# Fitting a helical minibinder to a grapevine Pol polyprotein

A protein surface that mixes nonpolar and charged groups poses a problem of compromise. A binder must cover the hydrocarbon while leaving nearby polar groups with partners, either its own side chains or water. The target here, from the retrovirus-related Pol polyprotein of transposon RE1 in Vitis, presented such a surface across several helices and a loop.

Target sequence: MMTQIMSYNTAHEIWESLRRSFTSASQAHIMELRLHLQTIRKGGLSMLDYMLRICNICDNLIAIGELVLEQDQIMAILGGLGPEYNPFVVTITSRAEPISVEELQSHLMVFE

Starting binder: SSLVVRIGYALAEEMERRLDNDLMDDEDQAFMDHVYNQFRYLARRSGDPEVIDIYRRIRRLMRRR

Co-folded model of the target and the binder:
Amino acid sequence: MMTQIMSYNTAHEIWESLRRSFTSASQAHIMELRLHLQTIRKGGLSMLDYMLRICNICDNLIAIGELVLEQDQIMAILGGLGPEYNPFVVTITSRAEPISVEELQSHLMVFE
Amino acid sequence: SSLVVRIGYALAEEMERRLDNDLMDDEDQAFMDHVYNQFRYLARRSGDPEVIDIYRRIRRLMRRR
């Protein structure tokens, strides 16, 4: 969980934590996590469960030094929704201003 | 954005400190290469001025070694 990195850790502690995890991580595991993020689908999951799974994948990547932009997290969430959400996806991707992950999640919880 | 930015500035700060004091072992060098490649990729895809700034700082540090 990324909570420890968000706490009052020094630059030295952040470097050591991520370097150690990066050094121990296999390239196959990194590729698996990134592929999973790109291919995960909501399917029969609740919206909450779906979003928690995406957040977990992103947290696991960040913990091993594989940084994930907010825009990539947004595109992963939108890309795994079913076709019943297409009008919503068009609305979000047509915005003049970028949406935050927090705001997107708030909107999606309304569908449930 | 704020997590990537916070991690990025912390990594750049520690990278500079280690370079200034000759404290980079082989694993640190490999991780430094990894961090540089991550921020090079992120900066090309992000319009966030802080991500771009972090990339430029790390790029400058890479030139010092």
């Amino acid at each position: 969980m990324m909570t420890q990195i968000m706490s009052y850790n020094t630059a030295h502690e952040i470097w050591e934590s991520l370097r150690r995890s990066f050094t121990s991580a296999s390239q196959a595991h990194i590729m698996e996590l990134r592929l999973h993020l790109q291919t995960i689908r909501k399917g029969g999951l609740s919206m909450l469960d779906y979003m928690l799974r995406i957040c977990n994948i992103c947290d696991n990547l960040i913990a091993i030094g594989e940084l994930v932009l907010e825009q990539d997290q947004i595109m992963a969430i939108l890309g795994g929704l079913g076709p019943e959400y297409n009008p919503f996806v068009v609305t979000i991707t047509s915005r003049a201003e970028p949406i935050s992950v927090e705001e997107l999640q708030s909107h999606l919880m309304v569908f449930e | 954005s704020s997590l990537v930015v916070r991690i990025g500035y912390a990594l750049a700060e520690e990278m500079e400190r280690r370079l200034d004091n000759d404290l980079m072992d082989d694993e640190d060098q490999a991780f430094m290469d990894h961090v540089y490649n991550q921020f090079r990729y992120l900066a090309r895809r992000s319009g966030d001025p802080e991500v771009i700034d972090i990339y430029r700082r790390i790029r400058r540090l890479m030139r010092r070694r």

The structures and outcomes below all came from prediction, and no binding was measured.

The 65-residue binder laid its first helix along target Met6, Ala11 and Trp15. Its second ran from target Trp15 past Phe22 to the loop spanning Gly65 to Leu69. A script chose the replacements, all in the binder, and each variant was built on and compared with the baseline, the best design up to that point.

## p.Phe39Met

In comparison to the baseline, the binder carrying p.Phe39Met showed essentially no change in predicted affinity. Binder Phe39, in the second helix, had rested against target Leu67, which methionine only grazed. Close aromatic packing therefore seemed dispensable here. The starting design remained the baseline.

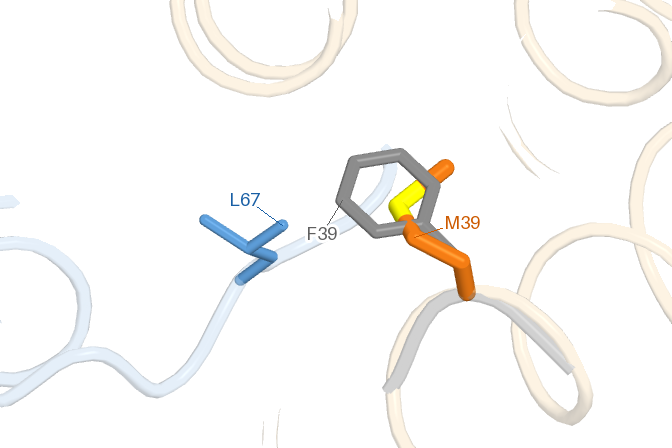
The p.Phe39Met replacement beside target Leu67, with the old side chain gray, the new one orange and target residues blue. Dashes in these pictures mark polar contacts in a single prediction; a bond that most other predictions lack is treated as absent in the text.

## p.Glu14Gln/p.His34Phe

The p.Glu14Gln/p.His34Phe variant was predicted to leave the binder far less able to bind, and was discarded. In the first helix, Gln14 still lay against target Ala11, His12 and Trp15 but lacked glutamate's hydrogen bond to His12. In the second, Phe34 stayed against target Phe22, but its ring could not reproduce histidine's hydrogen bonds to target Glu66 and the Gly65 backbone. Binder Gln38 also lost its backbone bond to target Leu67. Lost polar pairing probably mattered, though neither replacement could be singled out.

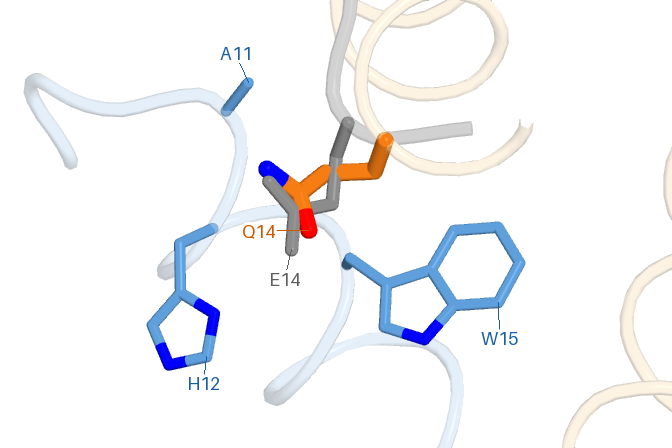
The p.Glu14Gln replacement with target Ala11, His12 and Trp15.

## p.Gln38Asn

Against the target, p.Gln38Asn made for a practically unchanged binder in the model, and the baseline stood. Gln38, in the second helix, had hydrogen-bonded to target Glu66 and the backbone of Leu67. The shorter amide kept only the backbone bond, while binder His34 settled against target Gly65 and Glu66. The backbone bond may thus have been the more useful one.

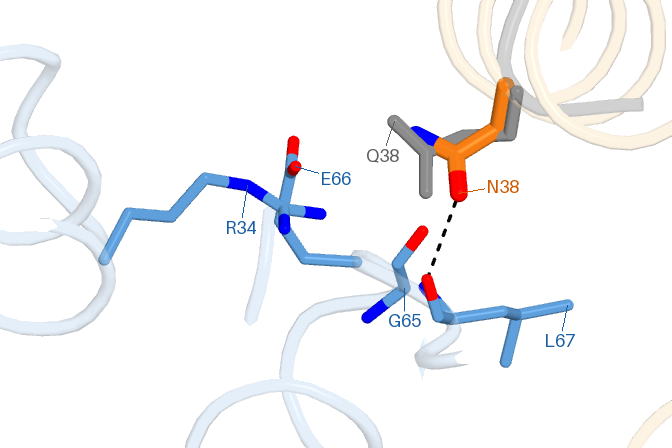
The p.Gln38Asn replacement with target Arg34, Gly65, Glu66 and Leu67.

## p.Gln38Ser

Relative to the baseline, p.Gln38Ser was likely detrimental to predicted binding, and was not kept. Serine made no lasting contact with the target. Its hydroxyl can form hydrogen bonds, but it was apparently too short to reach the loop as glutamine and asparagine had.

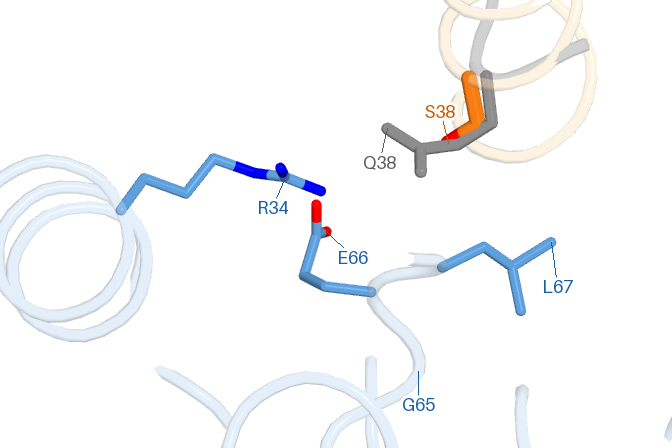
The p.Gln38Ser replacement with target Arg34, Gly65, Glu66 and Leu67.

## p.Ser1Tyr/p.Gln38Ser

With p.Ser1Tyr/p.Gln38Ser, the binder was expected to bind less avidly, so the baseline stayed. At the binder's amino terminus, serine had brushed target Glu70, and tyrosine found no steady partner. Ser38 merely skimmed target Gly65, without glutamine's hydrogen bonds. The outcome resembled that of Ser38 alone, giving no sign of compensation by tyrosine.

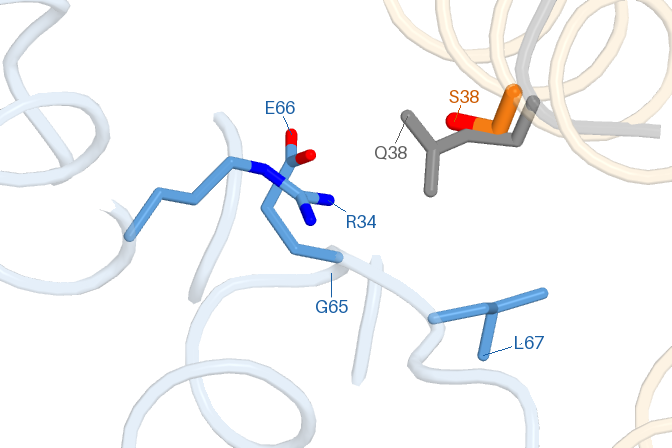
The p.Gln38Ser replacement in the double variant, with target Arg34, Gly65, Glu66 and Leu67.

## p.Glu27Asn/p.Asp28Ile

The binder carrying p.Glu27Asn/p.Asp28Ile showed a large loss of computed affinity and was set aside. Both acids, early in the second helix, had formed salt bridges with target Arg19, and Asp28 had also hydrogen-bonded to target Trp15. Asn27 made no stable contact, while Ile28 offered Trp15 only nonpolar contact. Binder Arg18 lost its bond to target His12, and Met32 took over from Met24 against Trp15. Stripping this whole polar cluster was the probable cause.

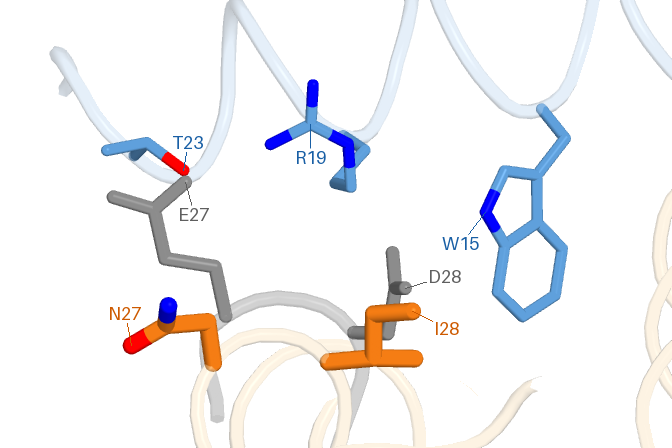
The p.Glu27Asn/p.Asp28Ile replacements with target Trp15, Arg19 and Thr23.

## p.Phe39Val

The p.Phe39Val variant was predicted to leave the binder about as able to bind as before, and was not adopted. The small, branched valine scarcely reached target Leu67, and binder Ile7 lost its packing there too. As with methionine, looser contact at position 39 appeared tolerable.

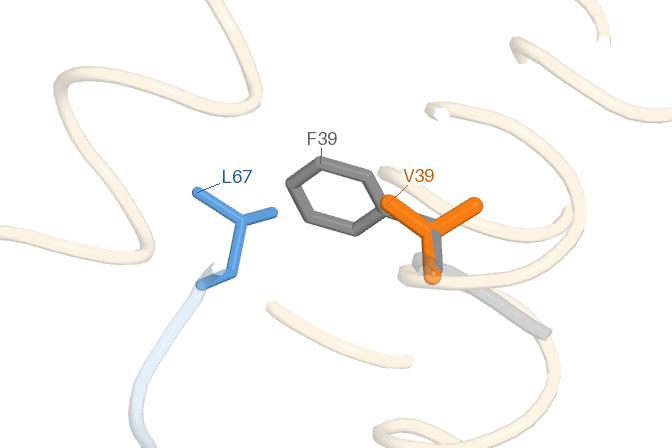
The p.Phe39Val replacement beside target Leu67.

## p.Gln38Lys/p.Phe39His

In the model, p.Gln38Lys/p.Phe39His made for a worse binder, which was dropped. Lys38 formed a salt bridge with target Glu66, but lacked the bond to the Leu67 backbone and brought positive charge near target Arg34. His39 retained contact with Leu67. Given the earlier tolerance at position 39, lysine was the likelier culprit, although a polar ring against leucine might also have been costly.

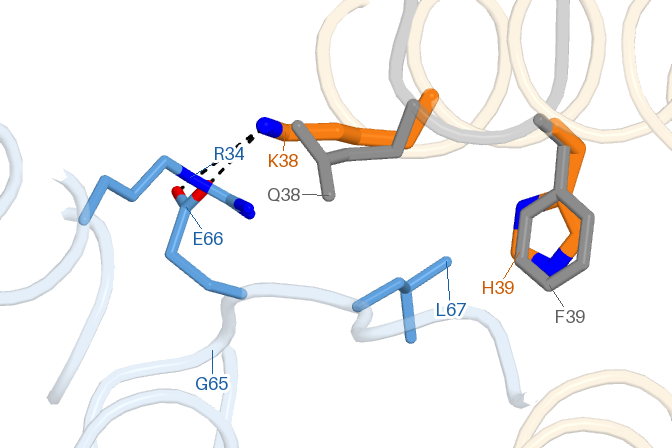
The p.Gln38Lys/p.Phe39His replacements with target Arg34, Gly65, Glu66 and Leu67.

## p.Arg45His

The p.Arg45His replacement was likely harmful to modelled binding and went no further. At the end of the second helix, arginine had lain along target Leu69 and formed a salt bridge with Asp72. Histidine kept only the binder's backbone hydrogen bond to target Gln71. Being shorter and mostly uncharged, it presumably supplied neither the reach nor the charge this position needed.

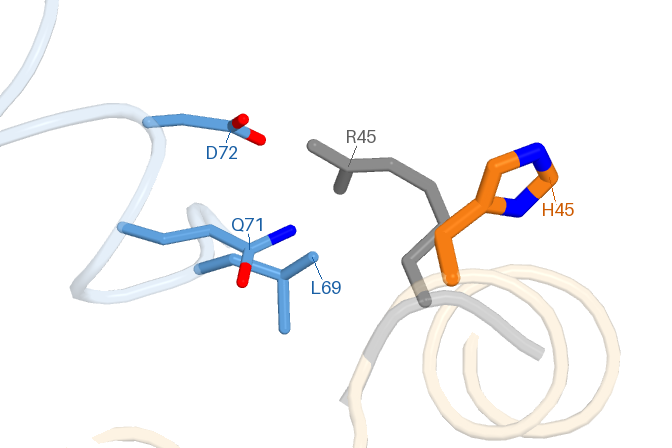
The p.Arg45His replacement with target Leu69, Gln71 and Asp72.

## p.Leu42Trp

With p.Leu42Trp, the binder was expected to hold the target less tightly, and the baseline was retained. Leu42, in the second helix, had bridged target Leu67 and Leu69, whereas tryptophan engaged only Leu67. Binder Arg45 lost its bonds to target Gln71 and Asp72, and binder Ile7 its packing against Leu67. The bulky indole seemed to have unseated its neighbours.

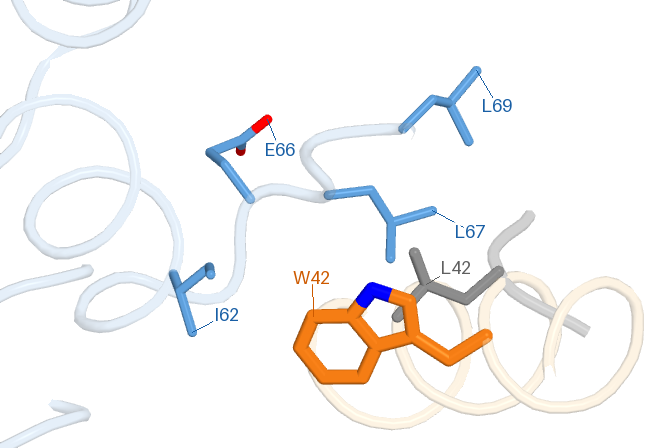
The p.Leu42Trp replacement with target Ile62, Glu66, Leu67 and Leu69.

## p.His34Tyr/p.Arg45Tyr

Compared with the baseline, the binder carrying p.His34Tyr/p.Arg45Tyr showed a steep fall in predicted affinity and was rejected. Tyr34 still met target Phe22 but made neither of histidine's hydrogen bonds. Tyr45 had no persistent contact, giving up target Leu69, Gln71 and Asp72, and binder Ser46 also left Leu69. The second helix had apparently loosened at both ends of the target loop, with each replacement's share unknown.

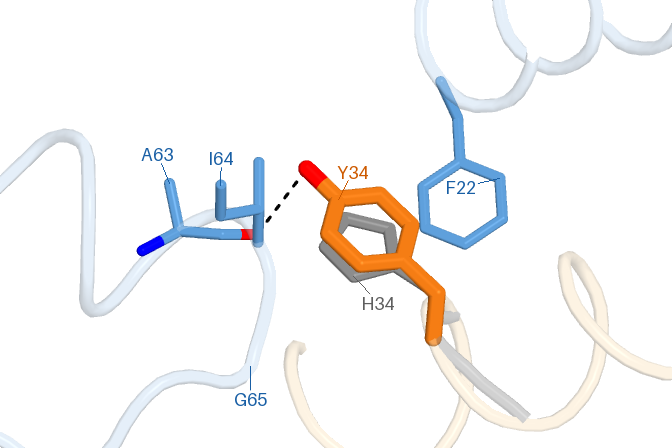
The p.His34Tyr replacement with target Phe22, Ala63, Ile64 and Gly65, the old binder laid onto the new pose.

## p.Arg18Leu

The p.Arg18Leu variant was predicted to leave the binder better able to bind the target. Arg18, in the first helix, had contacted target Trp15, hydrogen-bonded to His12 and formed a salt bridge with Glu16, but it also sat near the like-charged target Arg19. Leucine kept only the Trp15 contact. Relief of repulsion, together with a compact nonpolar partner for the indole, may have outweighed the lost polar bonds. This variant became the baseline.

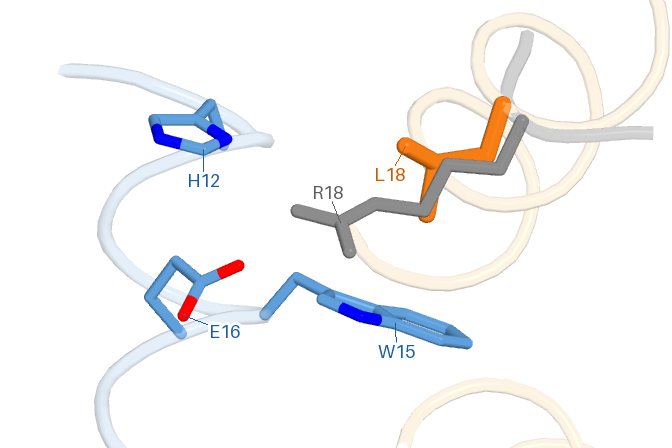
The p.Arg18Leu replacement with target His12, Trp15 and Glu16.

## p.Leu11Gln/p.Gln38Ser

Against the target, p.Leu11Gln/p.Gln38Ser made for a poorer binder in the prediction and was not pursued. Leu11, in the first helix, had touched target Trp15 and Leu18, but the polar glutamine kept only Trp15. Ser38 again forfeited the bond to the target's Leu67 backbone. Because serine alone had been unfavorable earlier, the cost of Gln11 remained uncertain.

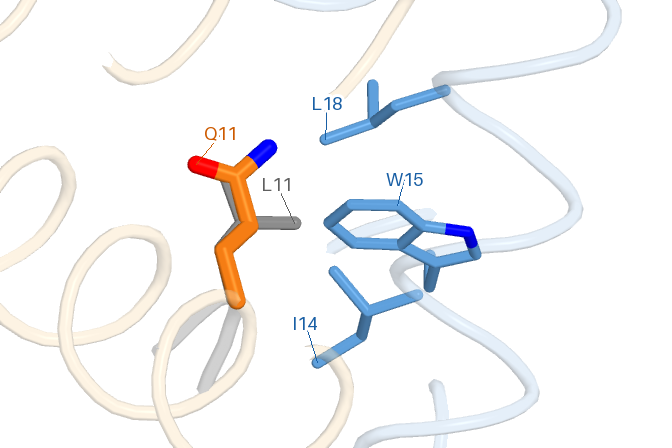
The p.Leu11Gln replacement with target Ile14, Trp15 and Leu18.

## p.Leu3Met/p.Glu27Leu

Relative to the baseline, p.Leu3Met/p.Glu27Leu was likely detrimental to computed binding, and was discarded. Early in the first helix, Met3 exchanged leucine's faint contact with target Ile62 for firmer contact with target Met6. Leu27 gave up the salt bridge to target Arg19 and only brushed it and Thr23. Hydrocarbon may have suited that polar setting poorly, but the effects were not separated.

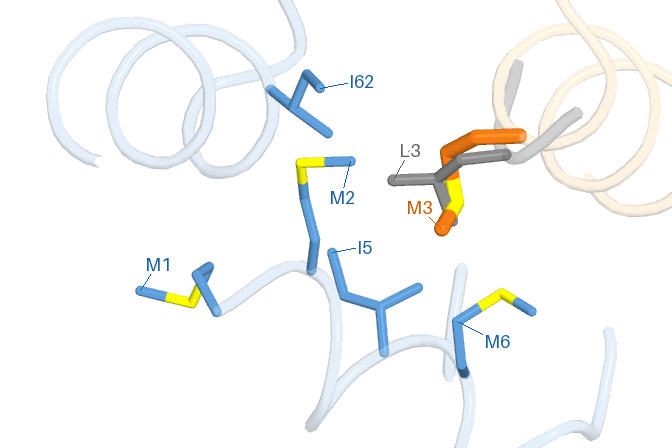
The p.Leu3Met replacement with target Met1, Met2, Ile5, Met6 and Ile62.

## p.Ile7Thr/p.Phe39Leu

With p.Ile7Thr/p.Phe39Leu, the binder was expected to bind less avidly, leaving the baseline in place. In the first helix, Thr7, like isoleucine, made only glancing contacts, including with target Leu18 and Leu67. Leu39 preserved the packing against Leu67. The contacts did not explain the loss, though a hydroxyl among nonpolar groups was one possible cause.

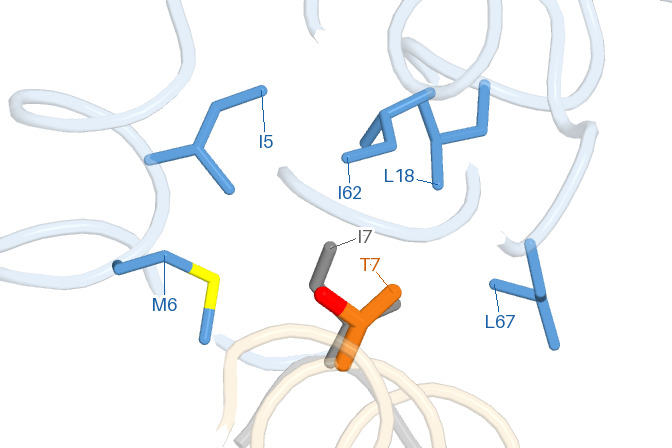
The p.Ile7Thr replacement with target Ile5, Met6, Leu18, Ile62 and Leu67.

## p.Leu18Phe/p.Leu42Gln

The binder carrying p.Leu18Phe/p.Leu42Gln showed a loss of predicted affinity and was not kept. Phe18 lay against target Trp15 as leucine had. Gln42 retained target Leu69 but not Leu67, and binder Arg45 and Ser46 slipped off Leu69, although binder Leu3, Val4 and Gln38 gained contacts. An amide between two leucines was a plausible liability, but phenylalanine could not be excluded.

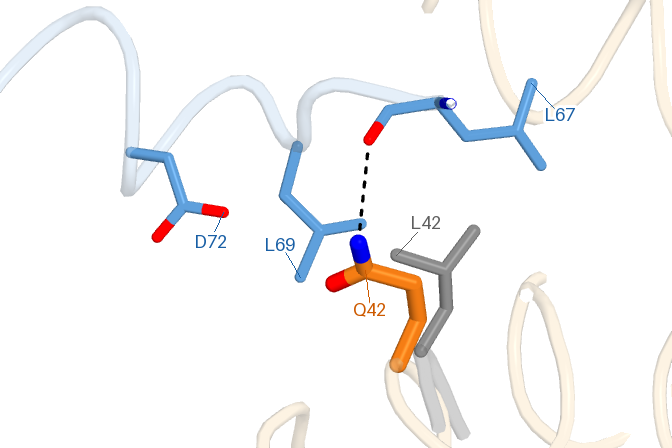
The p.Leu42Gln replacement with target Leu67, Leu69 and Asp72.

## p.Asp28Gln/p.Phe39Met

The p.Asp28Gln/p.Phe39Met variant was predicted to bind about as well as the baseline, which stood. Gln28 lost the salt bridge to target Arg19 but kept the hydrogen bond to Trp15, and it bonded to target Glu16 where aspartate had faced a like charge. These changes may have cancelled. Met39 again only grazed target Leu67.

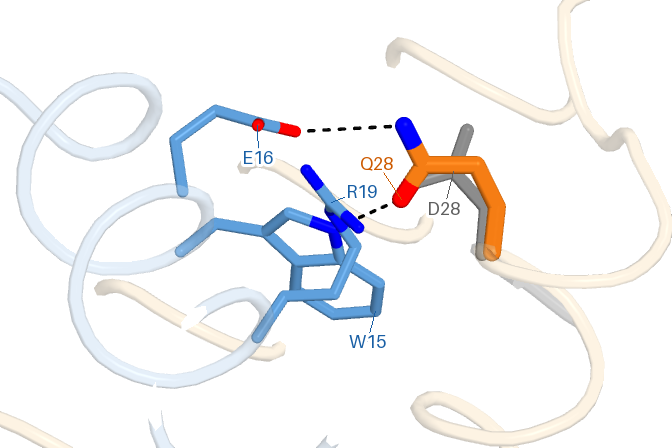
The p.Asp28Gln replacement with target Trp15, Glu16 and Arg19.

## p.Glu14Leu

In the model, p.Glu14Leu made for a far worse binder and was abandoned. Glutamate had fitted against target Ala11, His12 and Trp15 while hydrogen-bonding to His12. With leucine, the complex could not be placed reliably, so no new contacts could be read. Together with the earlier Gln14 variant, this suggested that the carboxylate helped anchor the first helix.

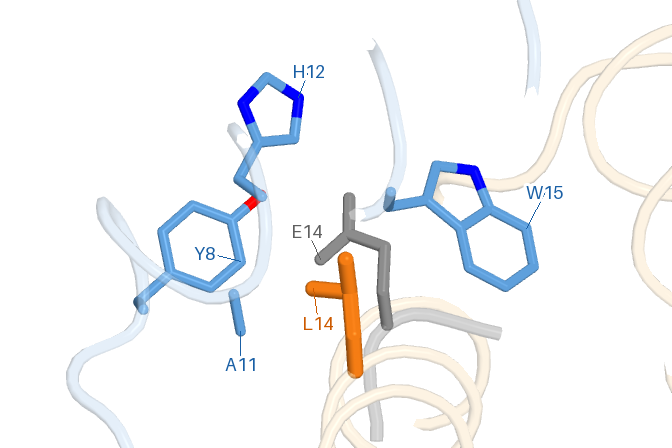
The p.Glu14Leu replacement with target Tyr8, Ala11, His12 and Trp15.

## p.Glu27Asp/p.Phe31Trp

Relative to the baseline, p.Glu27Asp/p.Phe31Trp was likely beneficial for predicted binding. Asp27 remained acidic but lost the salt bridge, only skimming target Arg19. One turn along the second helix, Trp31 kept phenylalanine's contacts with target Trp15, Leu18, Arg19 and Phe22 and extended to Gly65. Fuller coverage by the larger ring was a plausible explanation, although neither replacement was tested alone. Both were carried forward.

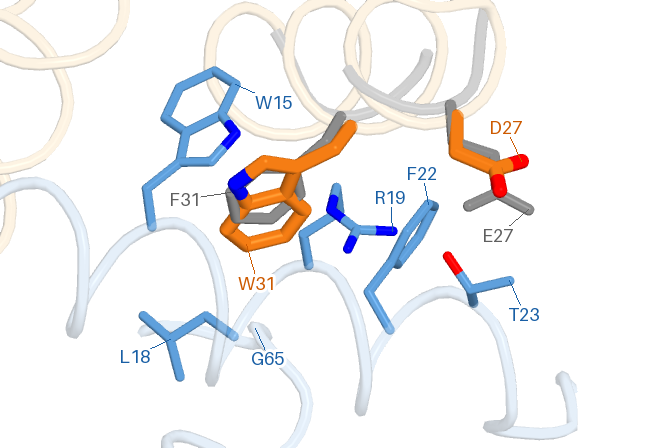
The p.Glu27Asp/p.Phe31Trp replacements with target Trp15, Leu18, Arg19, Phe22, Thr23 and Gly65.

## What the predictions favored at this site

The best design overall carried p.Arg18Leu/p.Glu27Asp/p.Phe31Trp. It was predicted to bind better than the starting design, with a confidently modelled interface.

Final binder: SSLVVRIGYALAEEMERLLDNDLMDDDDQAWMDHVYNQFRYLARRSGDPEVIDIYRRIRRLMRRR

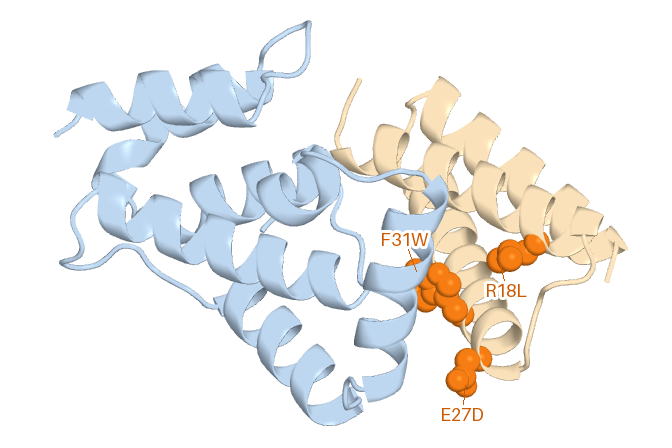
The final complex, with the target pale blue, the binder pale orange and side chains that differ from the start as orange spheres.

The predictions favored a largely nonpolar surround for target Trp15, supplied by binder Leu11, Met15, Leu18, Met24 and a large aromatic residue at 31. At its edge they favored glutamate at binder position 14 for target His12, and a hydrogen-bonding side chain, aspartate or glutamine, at 28. The salt bridge from position 27 appeared dispensable, although both variants that removed its charge fared worse, each alongside another replacement.

Along the target loop, the predictions favored an amide at binder position 38 to reach the Leu67 backbone, leucine at 42 to span Leu67 and Leu69, and arginine at 45 to meet Asp72. Histidine at 34 also seemed worth keeping, though it was never replaced alone. Position 39 tolerated smaller nonpolar residues.

The choices to avoid, by the same predictions, were leucine at binder position 14, serine at 38, tryptophan at 42, histidine at 45 and removal of both acids at 27 and 28. Positive charge near target Arg19 or Arg34 also appeared unfavorable, even when it brought a salt bridge.